# Swaps in a nanobody against a bacterial nucleotidyltransferase domain protein

The target was a bacterial polymerase beta nucleotidyltransferase domain-containing protein.

Target sequence: MKFEIKENLKNLRLETIEDLKRFLKEFFKNEQVNIYLFGSRAREDNTPFSDVDIGFLADHDISDKLVLLREVLEESNFPYKVDLVDLSSNGELLKIALKEGKRWL

Starting nanobody, numbered sequentially along the chain: QLQLVESGGGLVQAGGSLRLSCTASGRPETMGWFRQGPGKEREFVALIDSVNGFTYYADSVKGRFTISRDNAKNTLYLQMNSLKSEDTAVYYCAAVAGEGGLDSPDSYWGKGTRVTVSS

The predicted pose of the binder on its target:
């Protein structure tokens, strides 16, 4: 599973934030999860190279999947730093994501 | 424009139950309940996503409250069981019609319905 995902990523072009959105939808397609873009990019007060803040809200433990996702993105050539946040364990960031975020999934 | 009308608030004894309703004039993708207790910030209670059916609850209400939706009536419900004095608040129905957040032009809020839980 982990190796198979890494091999598939080597064949995938992750160059734009829209590419990331499509990848995350596929990566979580069989999970019951909401995905939010939040932070400066959701507020639209970012620079072109600002971090990409992504929040995940689930009613089950997704920590292992987030660890795998972080490894996959770190081994990719995606040009932006992606901050992955489990919103189910961070009430203040959940409040921010619901208030000003953009729902991707 | 999406309009939201809450009802079902009232006075209830601790340990009791109450069902809140929110009738929407359209069909937003995400709906939820928020509440504001005396002297407190407005806080998240529960959400339901009509696109993927996802529901999520604040820890303080998990196991006691149930969010649901009747698509035929365009009505969101919050079933509140085992009520506590800490649940005393004005409860607001909220919705987002697009992908934006609650501070976006796509967000809509009801006027709120008061729930008072007496001990």
């Amino acid at each position: 599973m982990k190796f198979e995902i890494k091999e598939n990523l080597k064949n995938l072009r992750l160059e734009t934030i829209e590419d990331l959105k499509r990848f995350l939808k596929e990566f979580f397609k069989n999970e019951q999860v909401n995905i939010y873009l939040f932070g400066s990019r959701a507020r639209e007060d970012n620079t072109p190279f600002s971090d990409v803040d992504i929040g995940f809200l689930a009613d089950h433990d997704i920590s292992d999947k987030l660890v795998l996702l972080r490894e996959v993105l770190e081994e990719s050539n995606f040009p932006y730093k992606v901050d992955l946040v489990d919103l189910s364990s961070n009430g203040e960031l959940l409040k921010i994501a619901l208030k000003e975020g953009k729902r991707w999934l | 424009q999406l309009q939201l009308v809450e009802s079902g608030g009232g006075l209830v004894q601790a340990g009791g139950s109450l069902r809140l309703s929110c009738t929407a004039s359209g069909r937003p993708e995400t709906m939820g309940w928020f509440r504001q207790g005396p002297g407190k910030e407005r806080e998240f209670v529960a959400l339901i996503d009509s696109v993927n059916g996802f529901t999520y609850y604040a820890d303080s209400v998990k196991g006691r409250f149930t969010i649901s939706r009747d698509n035929a009536k365009n009505t969101l419900y919050l079933q509140m069981n085992s009520l506590k004095s800490e649940d005393t608040a004005v409860y607001y129905c909220a919705a987002v019609a697009g992908e934006g957040g609650l501070d976006s032009p796509d967000s809509y809020w009801g006027k709120g319905t008061r729930v008072t839980v007496s001990s």

Nothing was measured in a lab, so every structure and effect here is a computational prediction.

## G101T

G101T was expected to improve binding greatly. Binder Gly101 had offered only a backbone hydrogen bond to the target's own Gly101. Threonine packed against target Tyr36, Leu98, Gly101 and Lys102 and hydrogen-bonded to the Leu98 backbone.

The surrounding loop adjusted too: binder Leu102 lost its hold on target Leu98 and Lys99, while binder Asp103 and Ser104 gained backbone hydrogen bonds to that leucine. Threonine's compact pairing of a methyl and a hydroxyl probably suited a site offering both nonpolar surface and exposed backbone. This variant became the reference.

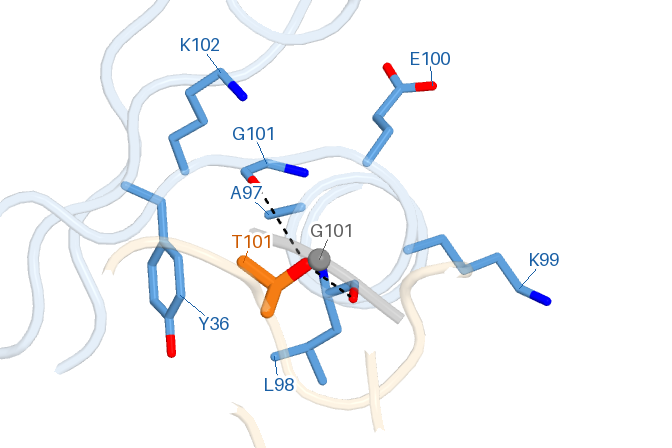
G101T, with the old residue in gray, the new side chain in orange and target residues including Tyr36, Leu98 and Lys102 in blue. These views use one predicted model apiece and draw its polar contacts as dashes; the text goes by what most predictions agree on, which may be fewer bonds.

## T101Q

T101Q rendered the binder far less potent in predicted binding. Glutamine lay against target Lys99, Glu100 and Gly101, bonding to the Gly101 backbone, but gave up threonine's contacts with target Tyr36, Leu98 and Lys102. Binder Leu102 also replaced Ser104 as a backbone partner of target Leu98. The longer side chain apparently could not fit threonine's niche, and Thr101 stayed.

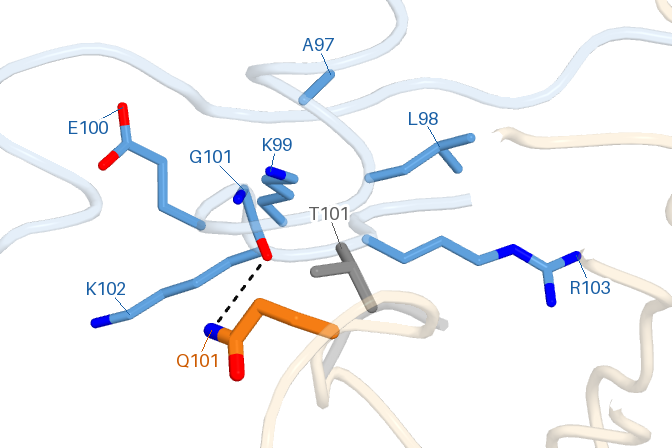
T101Q beside the target stretch from Ala97 to Arg103.

## F54T+E99W

With F54T+E99W, predicted affinity fell sharply. Binder Phe54 had covered target Gln32, Val33, Asn34, Leu57 and Ala58, while binder Glu99 had formed a salt bridge with target Lys21 and a backbone hydrogen bond with target Arg103. The variant could not be placed reliably, so lost packing and lost charge pairing were only plausible causes. Neither swap was kept.

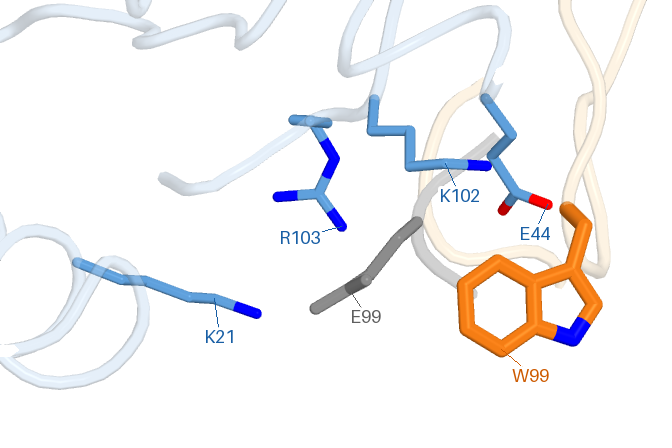
E99W overlaid on the earlier design's pose, near target Lys21, Glu44, Lys102 and Arg103.

## G100L

G100L was expected to weaken binding severely and was dropped. Binder Gly100 had only grazed target Arg103, and the variant had no dependable bound structure, so contacts did not explain the loss. Glycine allows backbone angles that leucine disfavors, which this loop may have needed.

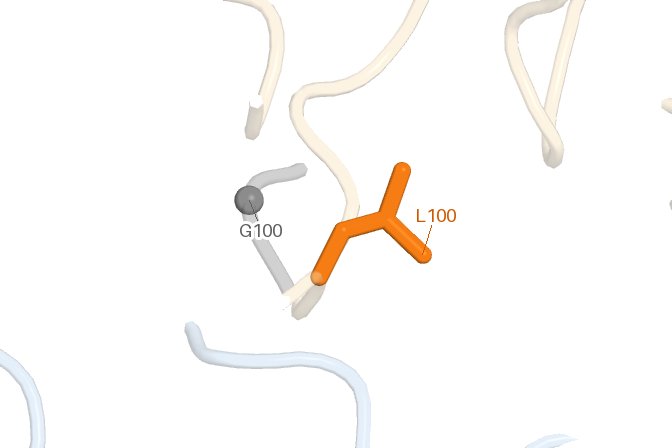
G100L laid onto the earlier design's pose, with no target residue near enough to draw.

## Y56L

Y56L made the nanobody a much weaker binder in the prediction. Its Tyr56 had rested on target Leu57, Ala58 and Ser88, and no trustworthy arrangement emerged with leucine. A shorter, branched side chain may have been unable to cover that patch as a flat ring did. The reference kept tyrosine.

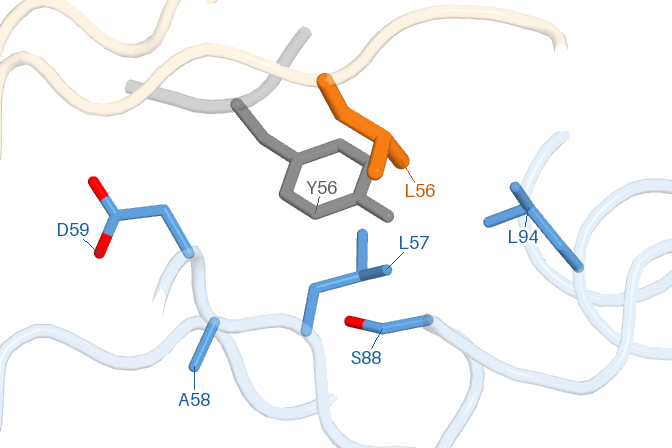
Y56L with target Leu57, Ala58, Ser88 and Leu94.

## D49N+F54L

The binder was modified through D49N+F54L, and its predicted affinity rose. Binder position 49 traded a salt bridge with target Arg103 for a hydrogen bond to target Asn34. Binder Leu54 retained phenylalanine's packing on target Gln32, Asn34, Leu57 and Ala58, exchanging Val33 for Asp59. Elsewhere, binder Asn52 gained a hydrogen bond to the target Val33 backbone, and binder Tyr56 reached target Leu94.

A neutral amide and a smaller hydrophobe may have let this face settle more closely, though neither could be credited alone. Both entered the reference.

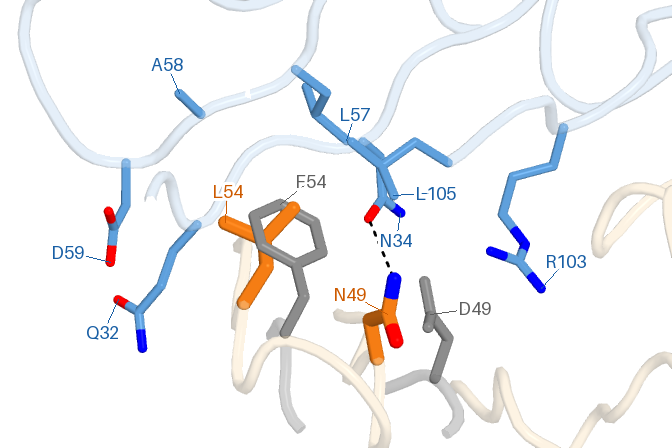
D49N+F54L among target residues including Gln32, Asn34, Leu57, Asp59 and Arg103.

## L54I

L54I was expected to weaken binding. Isoleucine kept target Gln32 and Asn34 and picked up Val33, but lost Leu57, Ala58 and Asp59. Since the two side chains are isomers, shape was the likely cause: branching nearer the backbone seemed to stop this one from spanning both target segments. Binder Leu54 was retained.

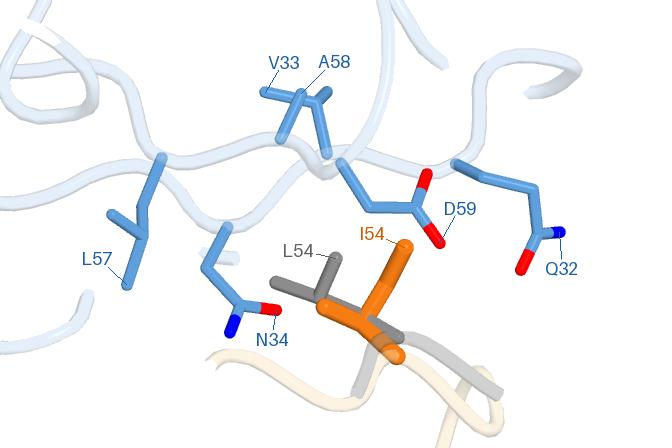
L54I with target Gln32 to Asn34 and Leu57 to Asp59.

## N52Y+T101N

N52Y+T101N left the binder far less potent in modelled binding and was discarded. Binder Asn52 had hydrogen-bonded with target Gln32, Val33 and Asn34, and binder Thr101 with the backbone of target Leu98 and Gly101. Both polar networks may have suffered, but the variant's placement was too uncertain to show how, or which swap mattered more.

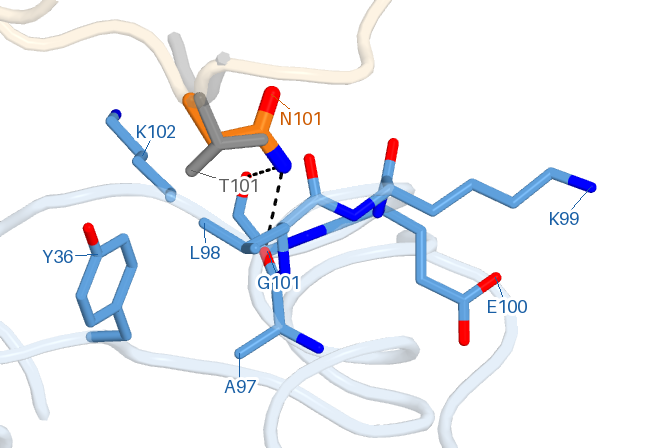
T101N near target Tyr36 and Ala97 to Lys102.

## L102Y

After L102Y, computed affinity fell. Binder Leu102 had scarcely met target Leu98, whereas tyrosine packed against it and made a backbone hydrogen bond. However, binder Thr101 lost target Tyr36 and Leu98 and shifted toward target Lys99 and Glu100. The local gain seemed to displace a more valuable neighbor, and the swap was not kept.

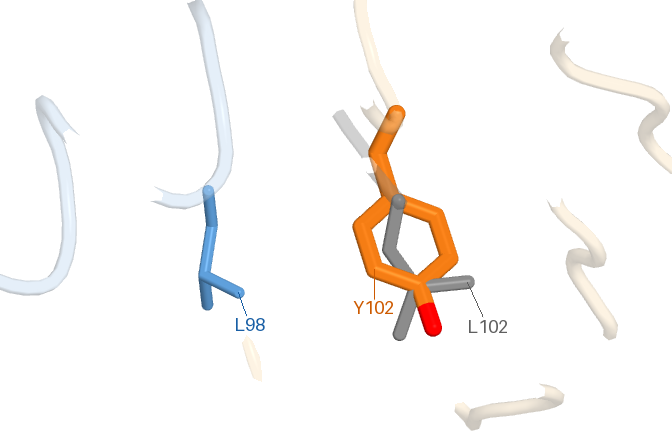
L102Y next to target Leu98.

## G98Y

G98Y was expected to weaken binding greatly. Binder Gly98 had hydrogen-bonded through its backbone to target Arg103. With tyrosine there was no reliable complex to inspect, though a bulky ring could have crowded or reshaped the loop. The reference kept glycine.

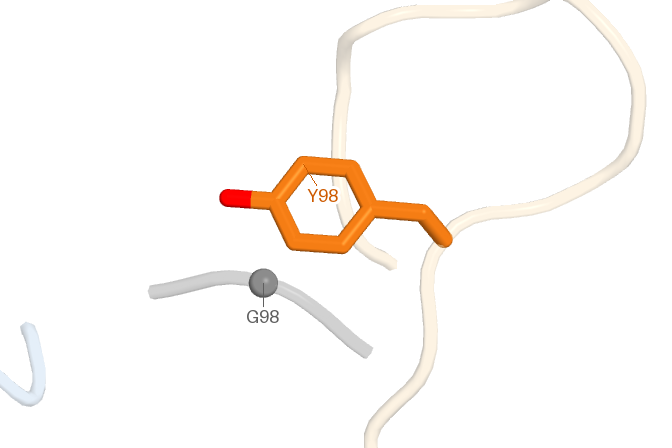
G98Y superimposed on the earlier design's pose, with no target residue within drawing range.

## N52Y+G100Y

N52Y+G100Y rendered predicted binding much weaker. Binder Tyr52 leaned on target Leu105 in place of asparagine's hydrogen bonds with target Gln32, Val33 and Asn34, and binder Asn49 lost its bond to Asn34 as well. Binder Tyr100, like glycine, only brushed target Arg103. The broken polar network was a likely cause, but replacing Gly100 had already proved costly alone. Neither swap was carried forward.

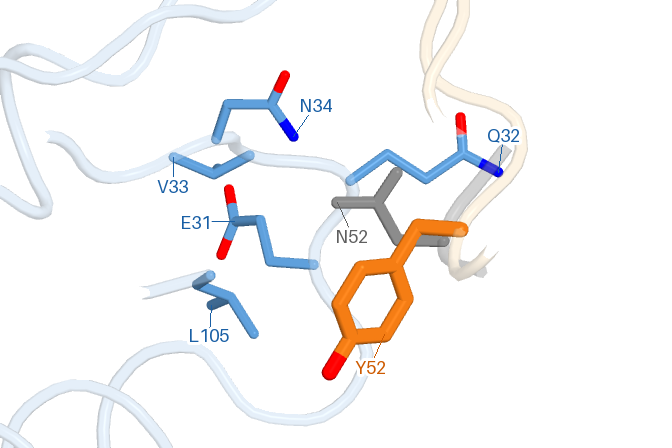
N52Y with target Glu31 to Asn34 and Leu105.

## T101Q with Asn49 and Leu54 present

T101Q was applied to the updated reference, and predicted affinity fell. Glutamine again sat against target Lys99 and Glu100 and bonded to the target Gly101 backbone, abandoning Tyr36 and Leu98. Binder Leu102 again took over Ser104's backbone bond to target Leu98. Added packing between binder Glu99 and target Arg103 apparently did not compensate, so threonine remained.

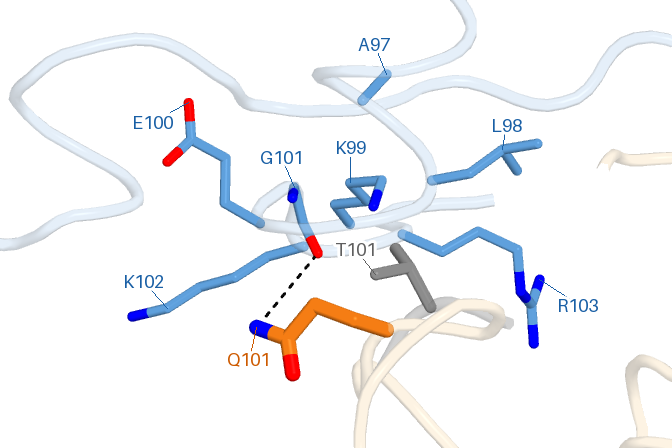
T101Q alongside target residues including Leu98, Lys99, Glu100 and Gly101.

## T30E

T30E was expected to improve binding. Binder Thr30 had hydrogen-bonded to target Arg103. Glutamate packed against that arginine, formed a salt bridge with it and hydrogen-bonded to target Asn34. Its reach and negative charge probably outweighed the loss of backbone hydrogen bonds from binder Asn52 to target Gln32 and from binder Gly98 to Arg103. The arginine thus regained an acidic partner after losing binder Asp49, and T30E joined the reference.

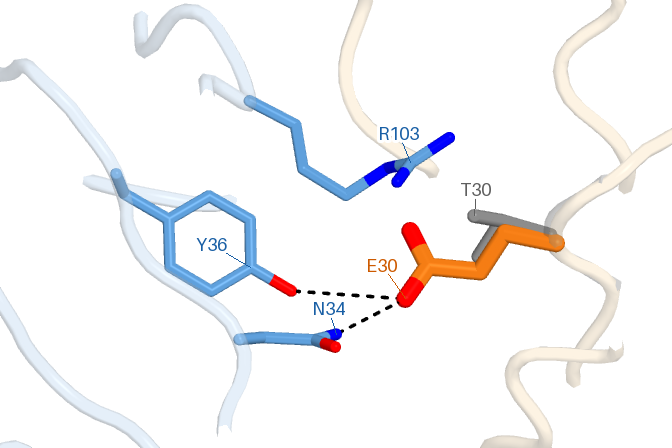
T30E with target Asn34, Tyr36 and Arg103.

## S50L

S50L rendered the binder neither clearly more nor less potent in predicted binding. Neither serine nor leucine made lasting contact with the target. Changes elsewhere may have cancelled out: binder Asn52, for example, recovered its bond to target Gln32 but lost the one to target Asn34. The reference kept serine.

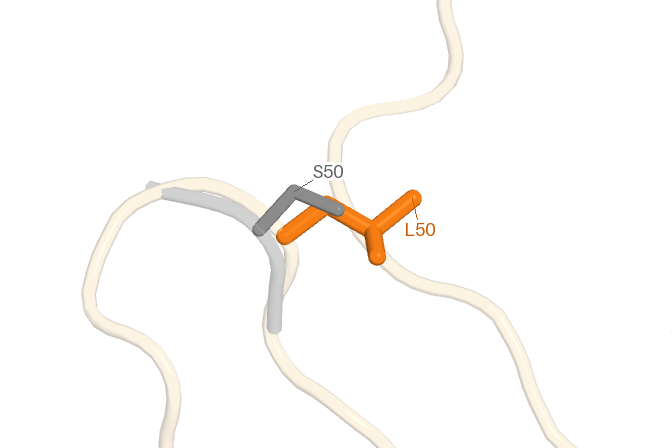
S50L, with no target residue close enough to appear.

## E99W+T101N

With E99W+T101N, modelled affinity dropped. Binder Trp99 lost glutamate's salt bridge to target Lys21 and its backbone pairing with target Arg103. Binder Asn101 still touched target Leu98 but no longer bonded to its backbone or reached target Tyr36, and binder Ser104 also lost its bond to Leu98. Either swap could have been responsible, and both were left behind.

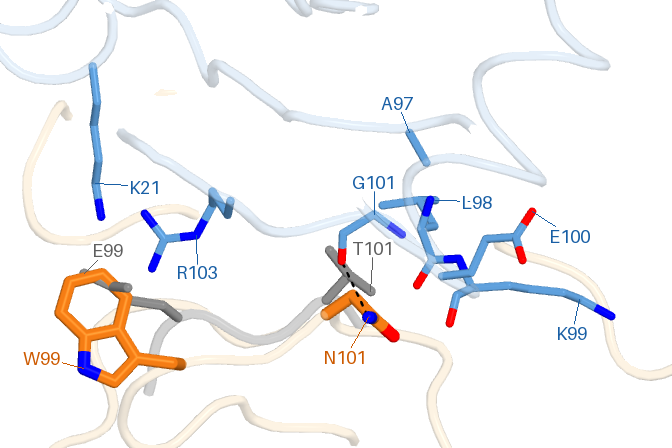
E99W+T101N with target residues including Lys21, Leu98, Gly101 and Arg103.

## Y56S+T101I

Y56S+T101I was expected to weaken binding by a wide margin. Binder Ser56 held only target Leu57, losing Ala58, Ser88 and Leu94. Binder Ile101 preserved and extended threonine's packing but, lacking a hydroxyl, lost the hydrogen bonds to target Leu98 and Gly101. Binder Ser104's bond to Leu98 went too. The missing ring and missing hydroxyl may both have contributed, and the reference was unchanged.

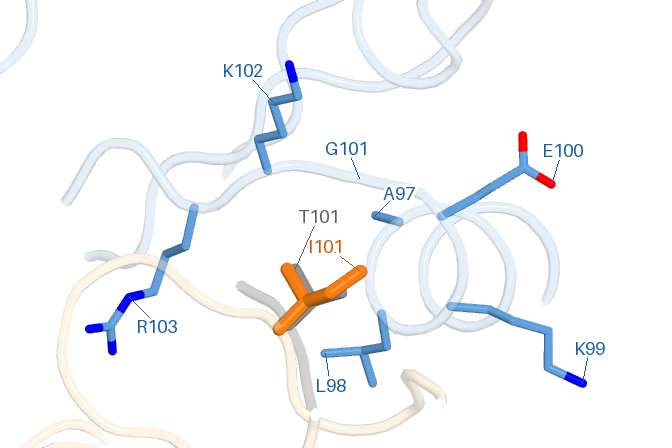
T101I beside target Ala97 through Arg103.

## E99W+T101Y

E99W+T101Y made the binder far less potent in computed binding. Binder Trp99 lay against target Lys102 instead of pairing with target Lys21 and Arg103. Binder Tyr101 contacted target Lys99, Glu100 and Gly101, away from Tyr36 and Leu98, and binder Ser104 again lost its backbone bond. Aromatic bulk seemed a poor substitute for charge pairing and a close fit, although the swaps' effects could not be separated. Neither was adopted.

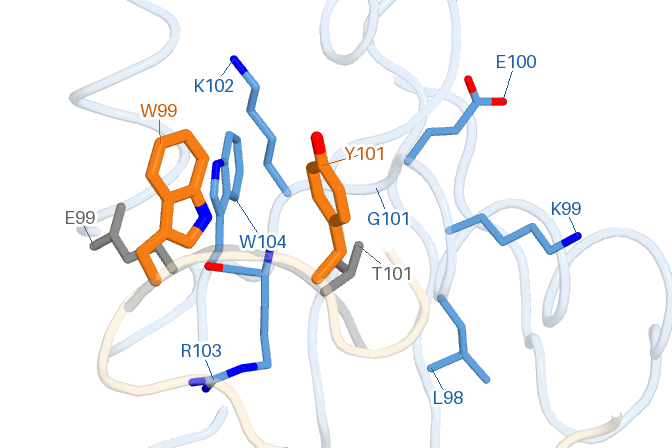
E99W+T101Y along target Leu98 to Trp104.

## Y56F+D103L

The binder was modified through Y56F+D103L, and its predicted affinity held roughly steady. Binder Phe56 kept tyrosine's packing on target Leu57, Ala58, Ser88 and Leu94 but lost the hydrogen bond to the Ser88 backbone. Binder Leu103 reproduced aspartate's backbone bond to target Leu98 and its packing on Leu98 and Lys99. Unless opposing effects cancelled, this suggested that neither the hydroxyl at 56 nor the charge at 103 was essential. The reference stayed as it was.

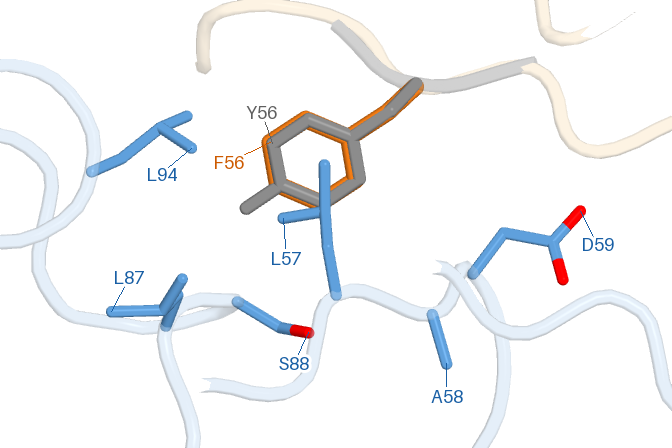
Y56F with target residues including Leu57, Ala58, Ser88 and Leu94.

## The final design: T30E+D49N+F54L+G101T

The best design carried T30E+D49N+F54L+G101T. It was predicted to bind far better than the starting nanobody, and its interface was modelled with confidence.

Final sequence: QLQLVESGGGLVQAGGSLRLSCTASGRPEEMGWFRQGPGKEREFVALINSVNGLTYYADSVKGRFTISRDNAKNTLYLQMNSLKSEDTAVYYCAAVAGEGTLDSPDSYWGKGTRVTVSS

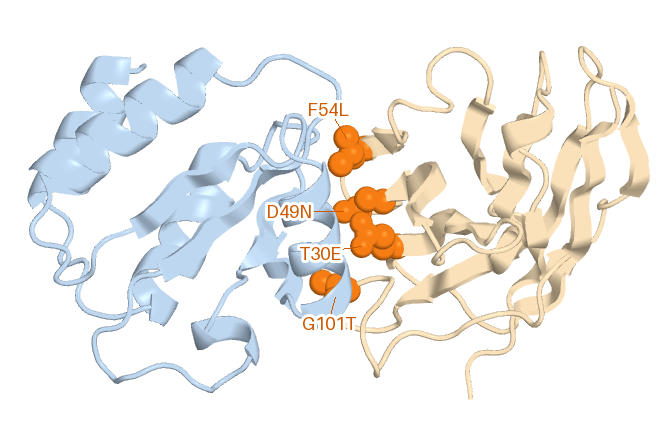
The whole final complex, with the target in pale blue, the binder in pale orange and side chains that differ from the start as orange spheres.

## What this target wanted from a binder

The predictions most clearly favored threonine at binder position 101, small enough to pack by target Tyr36 and Leu98 while hydrogen-bonding to the target backbone. Binder positions 103 and 104 supported it through backbone bonds to Leu98.

They also favored acidic binder residues facing the target's basic ones: Glu29 and Glu30 at Arg103, and Glu99 at Lys21, although Glu29 was never varied and Glu99 never alone. Around target Val33 and Asn34, the preferred design used small amides, binder Asn49 and Asn52. For packing near target Leu57 and Ala58, it used leucine at binder 54 and an aromatic ring at 56, with binder Phe44 and Leu47 adding nonpolar contact.

The predictions argued against putting bulky residues at binder Gly98 or Gly100, longer side chains at 101, isoleucine at 54 or tyrosine at 102, and against removing the ring at 56. Tyrosine at 52 and tryptophan at 99 also looked unfavorable, though both appeared only in paired swaps.